Scientist: The target is a Rap1a immunity protein domain-containing protein from Gammaproteobacteria. Its sequence is: MIKKIVIGVMALLPLTVNAGSTNAKIERILFLETGEVGLVYVYPEGGVNNPPECHGANRDYISFDASRPMAKEYISGLMAAMMADKKLTLRTEGDCIDQGVSDTLKYFSIHKN

The starting design is a 68-residue minibinder: MKKEDYIEILRQLYDAVDNGEEAKLGPKFLVNENGRIFLLVFPLKQPIPKEVMKKRILEIIKEIKALN

Here is the predicted structure of the unmutated complex.
Amino acid sequence: MIKKIVIGVMALLPLTVNAGSTNAKIERILFLETGEVGLVYVYPEGGVNNPPECHGANRDYISFDASRPMAKEYISGLMAAMMADKKLTLRTEGDCIDQGVSDTLKYFSIHKN
Amino acid sequence: MKKEDYIEILRQLYDAVDNGEEAKLGPKFLVNENGRIFLLVFPLKQPIPKEVMKKRILEIIKEIKALN
């Protein structure tokens, strides 16, 4: 009797284990410049879920650089979701990349309901 | 962001408002004492007619174009 233990390599799929996920409607969006870097602050209702340690304690927003690839499309989609009063899943890097004091927006999805 | 970037965002907001029946978002444009620009987009507590908001957005764009 041969027990073939297939040593399944539990391949470490590259999962974003540090990524944050905030499920909320957008409370407001702020557009600003600081130090010649254009920033977009997205304020989810109820605050940011699972912010990383670099995220400032009173910073209730997720940020991204307004000049990065896809930024115009992100801004358009975020405003459209806000206009339609839709909940979003805001996925974050779990790291303060675009602004050193806030979690960085990775991507988002818009809920139908 | 340069003023052209703010104008582009406001044009996107204009289009979003025009695609609905009523305006449910509004902009607030601020220039501080150092000339620094802030643009806030937020839900209105009460919707307003979209043509009123479209006119307001165009007026803000004119204000931004008039800045040095």
């Amino acid at each position: 009797m041969i027990k073939k233990i297939v040593i399944g390599v539990m391949a470490l799929l590259p999962l974003t284990v540090n990524a944050g996920s905030t499920n909320a409607k957008i409370e407001r969006i702020l557009f600003l410049e600081t130090g010649e870097v254009g920033l977009v602050y997205v304020y989810p209702e109820g605050g940011v879920n699972n912010p990383p340690e670099c995220h400032g304690a009173n910073r209730d927003y997720i940020s991204f650089d307004a000049s990065r690839p896809m930024a115009k499309e992100y801004i358009s989609g975020l405003m459209a979701a806000m206009m339609a009063d839709k909940k979003l899943t805001l996925r974050t890097e779990g790291d303060c990349i675009d602004q050193g004091v806030s979690d960085t927006l990775k991507y988002f999805s818009i809920h139908k309901n | 962001m340069k003023k052209e970037d703010y104008i582009e965002i406001l044009r996107q907001l204009y289009d979003a408002v025009d695609n609905g029946e009523e305006a449910k978002l509004g902009p607030k444009f601020l220039v501080n004492e150092n000339g620094r620009i802030f643009l806030l987009v937020f839900p209105l507590k009460q919707p307003i007619p979209k043509e009123v908001m479209k006119k307001r957005i165009l007026e803000i764009i004119k204000e931004i174009k008039a800045l040095n």

What is the site like?

Colleague: It combines a strand edge with a methionine-rich helical surface. All structures and binding effects here are computed, not measured. Each trial alters the binder and is compared with the baseline, the best design so far.

Scientist: Is p.Leu40Val with p.Phe42Glu favourable for binding?

Colleague: No, it is predicted to be strongly unfavourable. In the binder's second strand, Leu40 rests against target Arg28 and Leu30, while Phe42 only grazes the target. The variant has no reliable modelled placement, and neither substitution can be blamed alone.

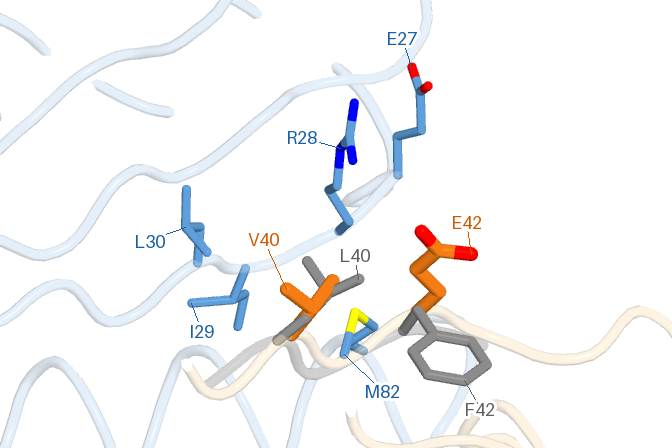
The substitutions p.Leu40Val and p.Phe42Glu near target Arg28, Leu30 and Met82, with old side chains gray, new ones orange and target residues blue. In every panel, a dashed line is a polar contact in that particular model; the description keeps to bonds found in a majority of the models.

Scientist: Estimate whether p.Gln12Val with p.Phe38Val improves, impairs or maintains binding.

Colleague: It likely maintains it. In the binder's first helix, position 12 trades a hydrogen bond to the backbone of target Ser76 for packing against target Ser76 and Met79. On the second strand, Val38 keeps target Leu32 and adds target Leu30, so a ring seems dispensable. The baseline stays.

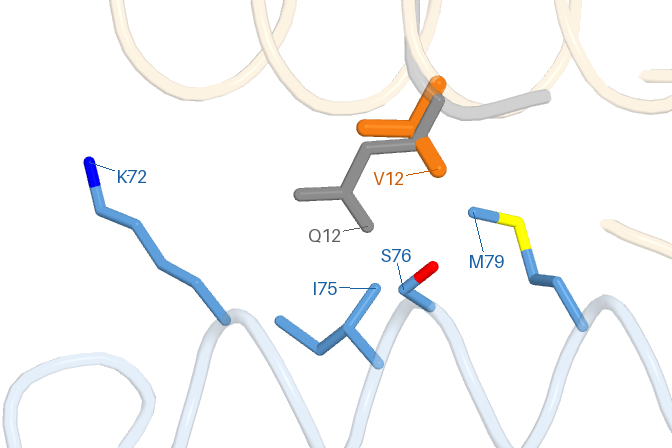
The substitution p.Gln12Val beside target Ser76 and Met79.

Scientist: Is binding preserved with p.Ile37Arg?

Colleague: No, predicted binding falls sharply, with no dependable pose. Second-strand Ile37 only brushes target Phe31, Leu32 and Glu33, so its contacts don't explain the loss.

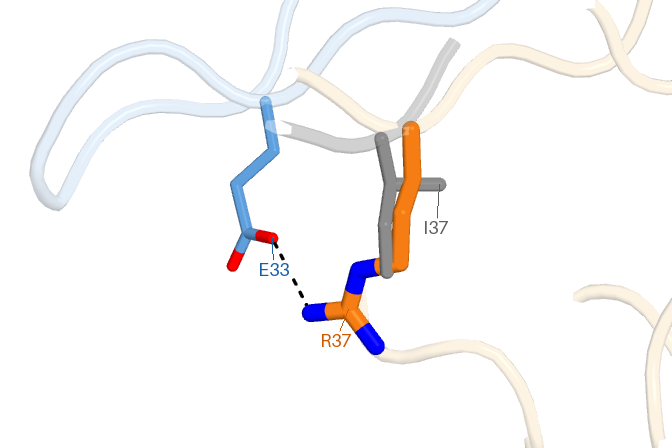
The substitution p.Ile37Arg near target Glu33.

Scientist: Does p.Met1Ser with p.Ile9Leu represent an improvement?

Colleague: No, a predicted regression. The binder's terminal Met1 lies against target Phe31 and Ala66, whereas Ser1 makes no lasting contact. Helix position 9 keeps target Phe31 and Ile75 but loses Met79, and binder Asp5 nears the like-charged target Glu33. Lost packing and repulsion may both contribute.

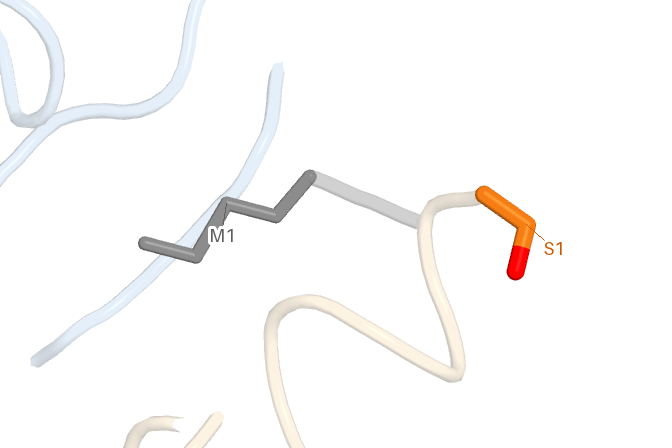
The substitution p.Met1Ser, with the old binder laid onto the new pose.

Scientist: Could you say whether p.Gly20Ala is favourable?

Colleague: Yes, strongly favourable in the prediction. The binder's loop glycine has no stable target contact, while alanine reaches target Met83. Its methyl group probably helps bury that hydrophobic side chain. This becomes the baseline.

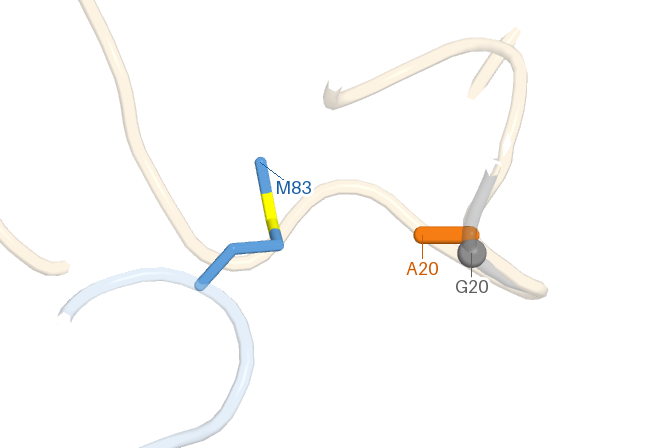
The substitution p.Gly20Ala beside target Met83.

Scientist: Does p.Met1Leu with p.Leu13Phe improve, impair or maintain binding?

Colleague: It is expected to impair it. Leu1 adds target Gly38, and helical Phe13 adds target Met83. However, binder Val41 loses target Phe31 and Met79, and binder Pro43 loses target Met82. The new side chains may ease the second strand away.

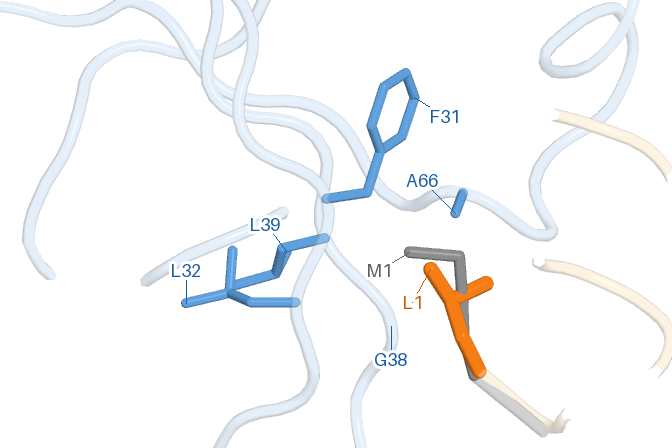
The substitution p.Met1Leu near target Phe31, Gly38 and Ala66.

Scientist: Is binding preserved with p.Leu39Met?

Colleague: No, modelled binding is greatly reduced, and no convincing pose emerges. The binder's second-strand Leu39 meets target Phe31 through both a backbone hydrogen bond and packing. Flexible methionine may fit there less snugly than branched leucine.

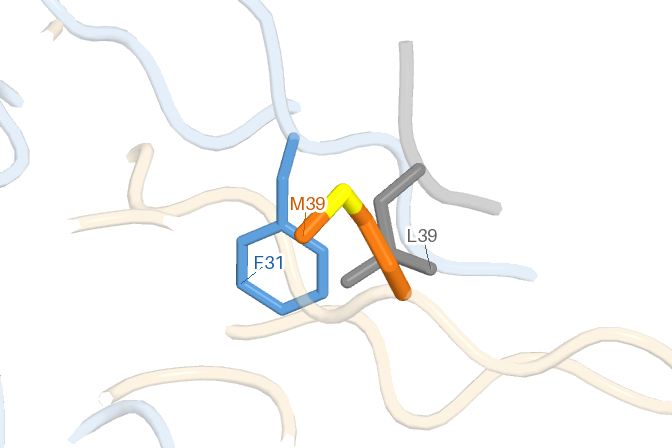
The p.Leu39Met variant laid onto the earlier pose, beside target Phe31.

Scientist: Is p.Gln12Glu with p.Val41Asp an improvement?

Colleague: No, a large predicted regression, leaving the placement uncertain. Binder Gln12 hardly engages this baseline's target, but second-strand Val41 pairs backbones with target Ile29 and touches target Phe31 and Met79. Burying a charge there is the likelier cause, though it isn't isolated.

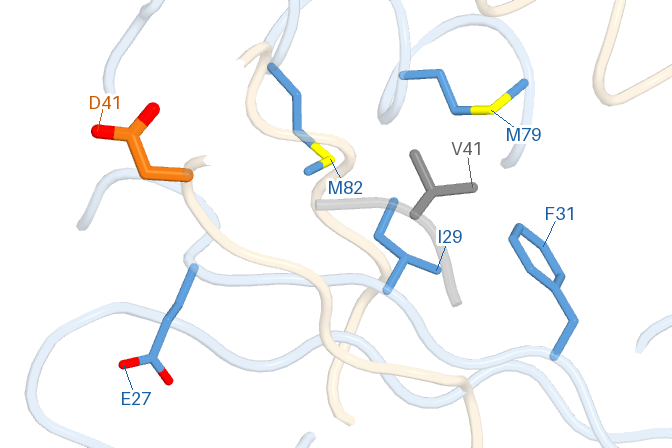
The substitution p.Val41Asp laid onto the earlier pose, near target Ile29, Phe31 and Met79.

Scientist: Is p.Leu39Ala a favourable change?

Colleague: No, it is computed to be very unfavourable, without a trustworthy pose. Alanine is probably too short to replace leucine against target Phe31.

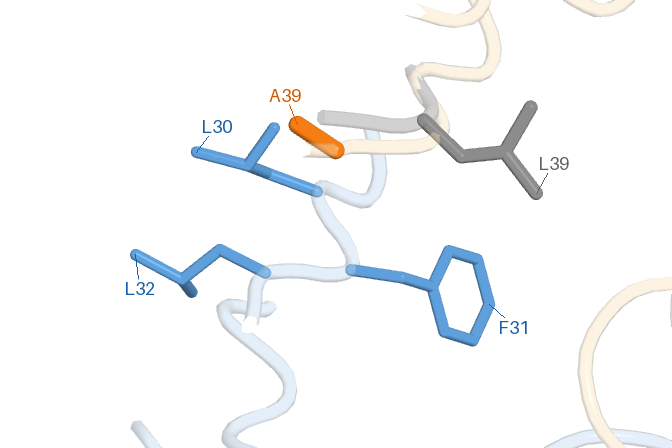
The substitution p.Leu39Ala near target Leu30, Phe31 and Leu32.

Scientist: Estimate whether p.Ile9Phe improves, impairs or maintains binding.

Colleague: It likely impairs it severely, as no clear complex is predicted. Binder Ile9 nestles against target Phe31 and Ile75, where a rigid ring may lack room.

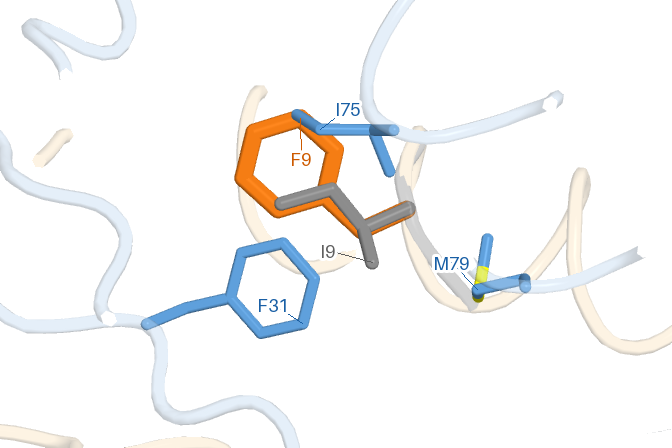
The substitution p.Ile9Phe near target Phe31, Ile75 and Met79.

Scientist: Is binding preserved with p.Leu25Ile and p.Phe42Glu?

Colleague: Preserved and improved, by prediction. First-strand position 25 still contacts target Met79, Met82 and Met83, and position 42 still skims target Glu27, Arg28 and Met82. These unchanged contacts don't explain the gain. Both substitutions enter the baseline.

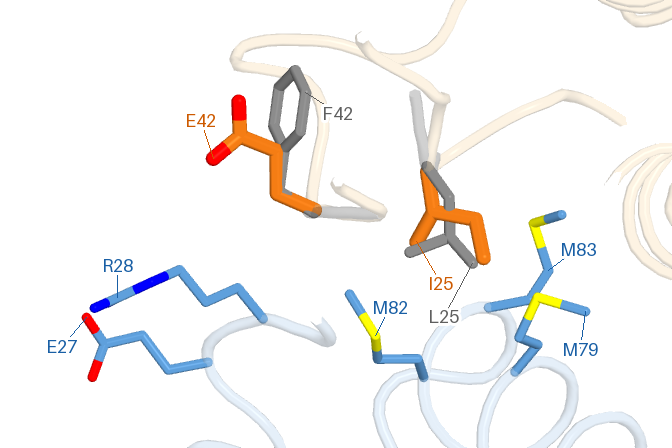
The substitutions p.Leu25Ile and p.Phe42Glu near target Arg28, Met79, Met82 and Met83.

Scientist: Does p.Met1Glu with p.Lys2Gln represent an improvement?

Colleague: No, a large computed regression. Binder Met1 covers target Phe31, Leu32, Gly38 and Ala66, and its backbone hydrogen-bonds to target Glu33. Glu1 keeps none of this. Gln2 newly touches target Glu33, but binder Asp5 also approaches that acid. Losing a hydrophobic anchor plausibly matters most.

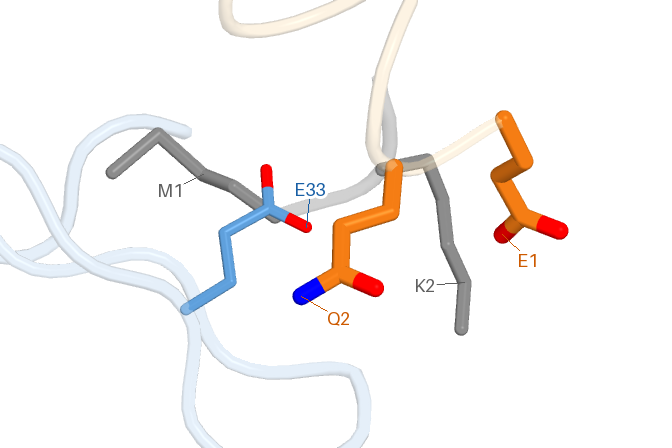
The substitutions p.Met1Glu and p.Lys2Gln near target Glu33, with the old binder laid onto the new pose.

Scientist: Would p.Val41Tyr be favourable?

Colleague: No, the prediction is strongly unfavourable. Tyrosine keeps valine's partners, but binder Val17 and Ala20 lose target Met83, and binder Gln12 loses its hydrogen bond to target Lys72. Although the helix gains other contacts with target Met79 and Met83, the bulky ring seems to shift the binder's seating.

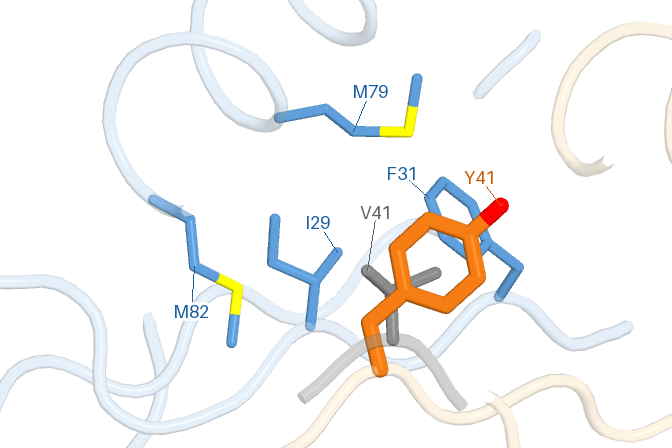
The substitution p.Val41Tyr among target Ile29, Phe31, Met79 and Met82.

Scientist: Does p.Tyr6Val with p.Ala20Ile improve, impair or maintain binding?

Colleague: It is expected to maintain it. Ile20 keeps target Met83 and adds Ala84, while helix position 6 lets go of target Phe31 and binder Met1 loses some contacts. Gains and losses may cancel, and the baseline stays.

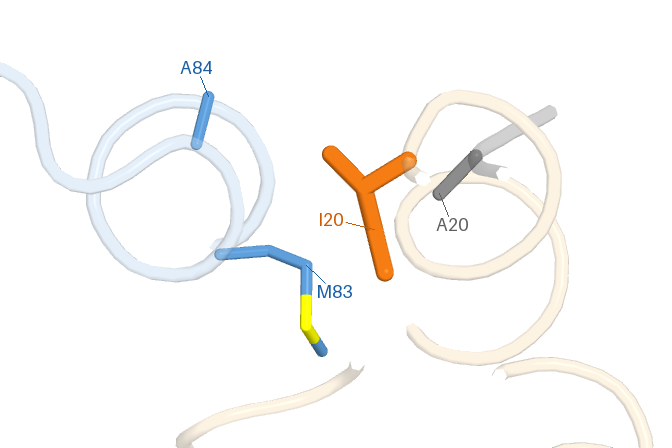
The substitution p.Ala20Ile beside target Met83 and Ala84.

Scientist: Is binding preserved with p.Ala16Val and p.Leu40Glu?

Colleague: Yes, essentially preserved in the model. Helix position 16 goes from grazing target Met83 to packing against target Met79, Ala80 and Met83. Glu40 keeps target Leu30 and forms a salt bridge with target Arg28. Losses at binder Met1 and Val41 may offset this. Neither substitution is kept.

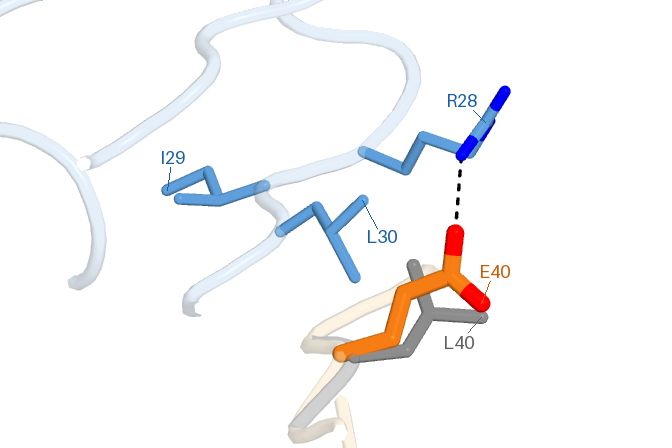
The substitution p.Leu40Glu near target Arg28 and Leu30.

Scientist: Is p.Gln12Tyr with p.Leu39Tyr an improvement?

Colleague: No, a large predicted regression. Tyr12 replaces the hydrogen bond to target Lys72 with packing, and Tyr39 keeps leucine's contacts. Yet binder Tyr6 and Val41 both lose target Phe31. Crowding at position 39 would fit that position's sensitivity, but this pair can't prove it.

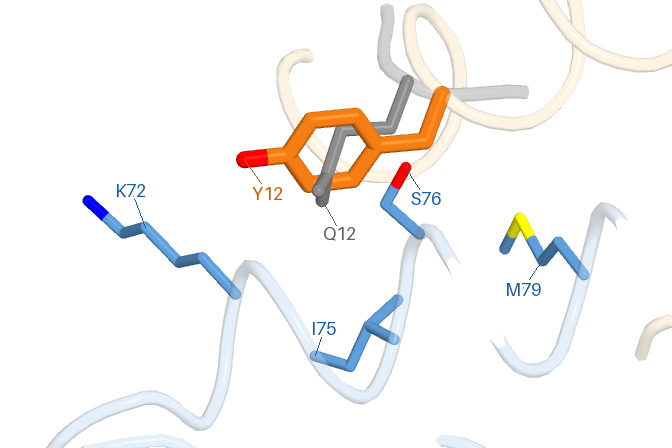
The substitution p.Gln12Tyr near target Lys72, Ile75 and Ser76.

Scientist: Is p.Gln12Leu with p.Leu30Trp favourable?

Colleague: Yes, it is predicted to be favourable. Leu12 exchanges that same hydrogen bond for packing against target Lys72 and Ile75. In the binder's first strand, Trp30 reaches the target's Leu30, where leucine has no steady contact. Either may help by burying nonpolar surface, and both join the baseline.

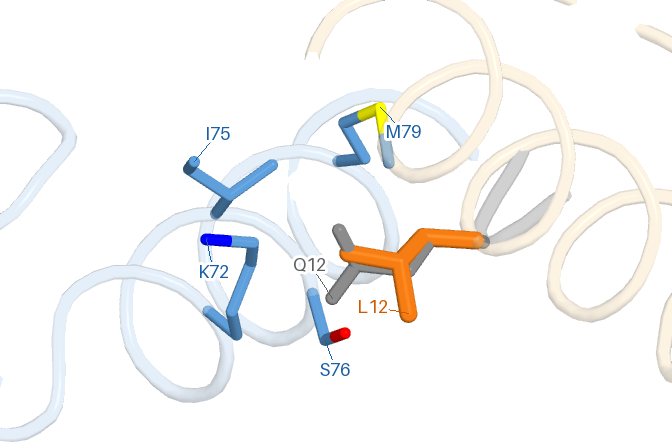
The substitution p.Gln12Leu beside target Lys72 and Ile75.

Scientist: Estimate whether p.Glu42Leu improves, impairs or maintains binding.

Colleague: It likely maintains it. Both modelled side chains merely brush target Glu27, Arg28 and Met82, suggesting a tolerant position. Binder Pro43 regains target Met82, but the baseline stays.

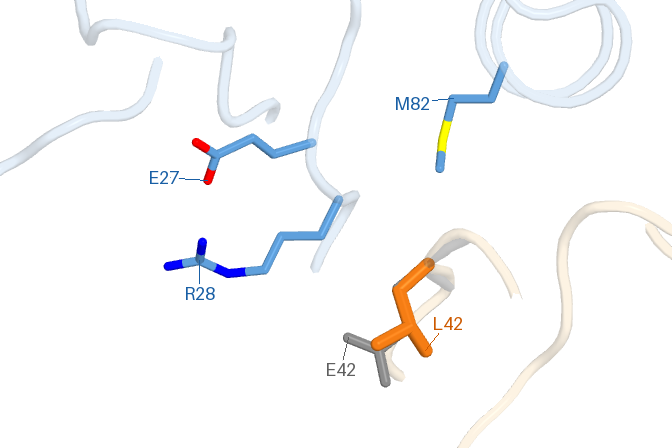
The substitution p.Glu42Leu near target Glu27, Arg28 and Met82.

Scientist: Which design ranks best overall?

Colleague: The one carrying p.Gln12Leu, p.Gly20Ala, p.Leu25Ile, p.Leu30Trp and p.Phe42Glu. It is predicted to bind far better than the start, with a confidently modelled interface. Its sequence is: MKKEDYIEILRLLYDAVDNAEEAKIGPKFWVNENGRIFLLVEPLKQPIPKEVMKKRILEIIKEIKALN

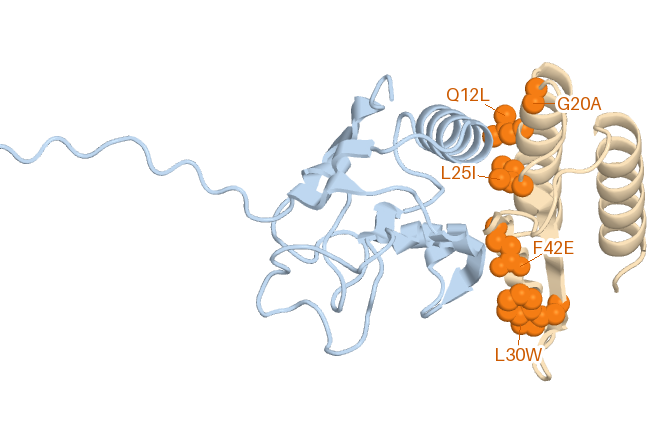
The final complex, with the target pale blue, the binder pale orange and side chains that differ from the start as orange spheres.

Scientist: What does this target want from a binder?

Colleague: The predictions favour a paired strand surrounded by closely fitted hydrophobic side chains. Binder Leu39 and Val41 pair with the backbone of target Phe31 and Ile29, while binder Met1 and Ile9 help enclose the Phe31 ring. The target's helical methionines suit alanine over glycine at binder position 20, along with an aliphatic residue at 25. Binder Leu12 and Trp30, favoured together, extend the packing.

Binder positions 38 and 42 look tolerant, and position 40 accepts leucine or, in one paired change, glutamate. The predictions argue against replacing binder Leu39, adding bulk or charge at 41, or placing a ring at 9, arginine at 37 or a polar residue at 1. Added contacts seem to offer little when they displace existing ones.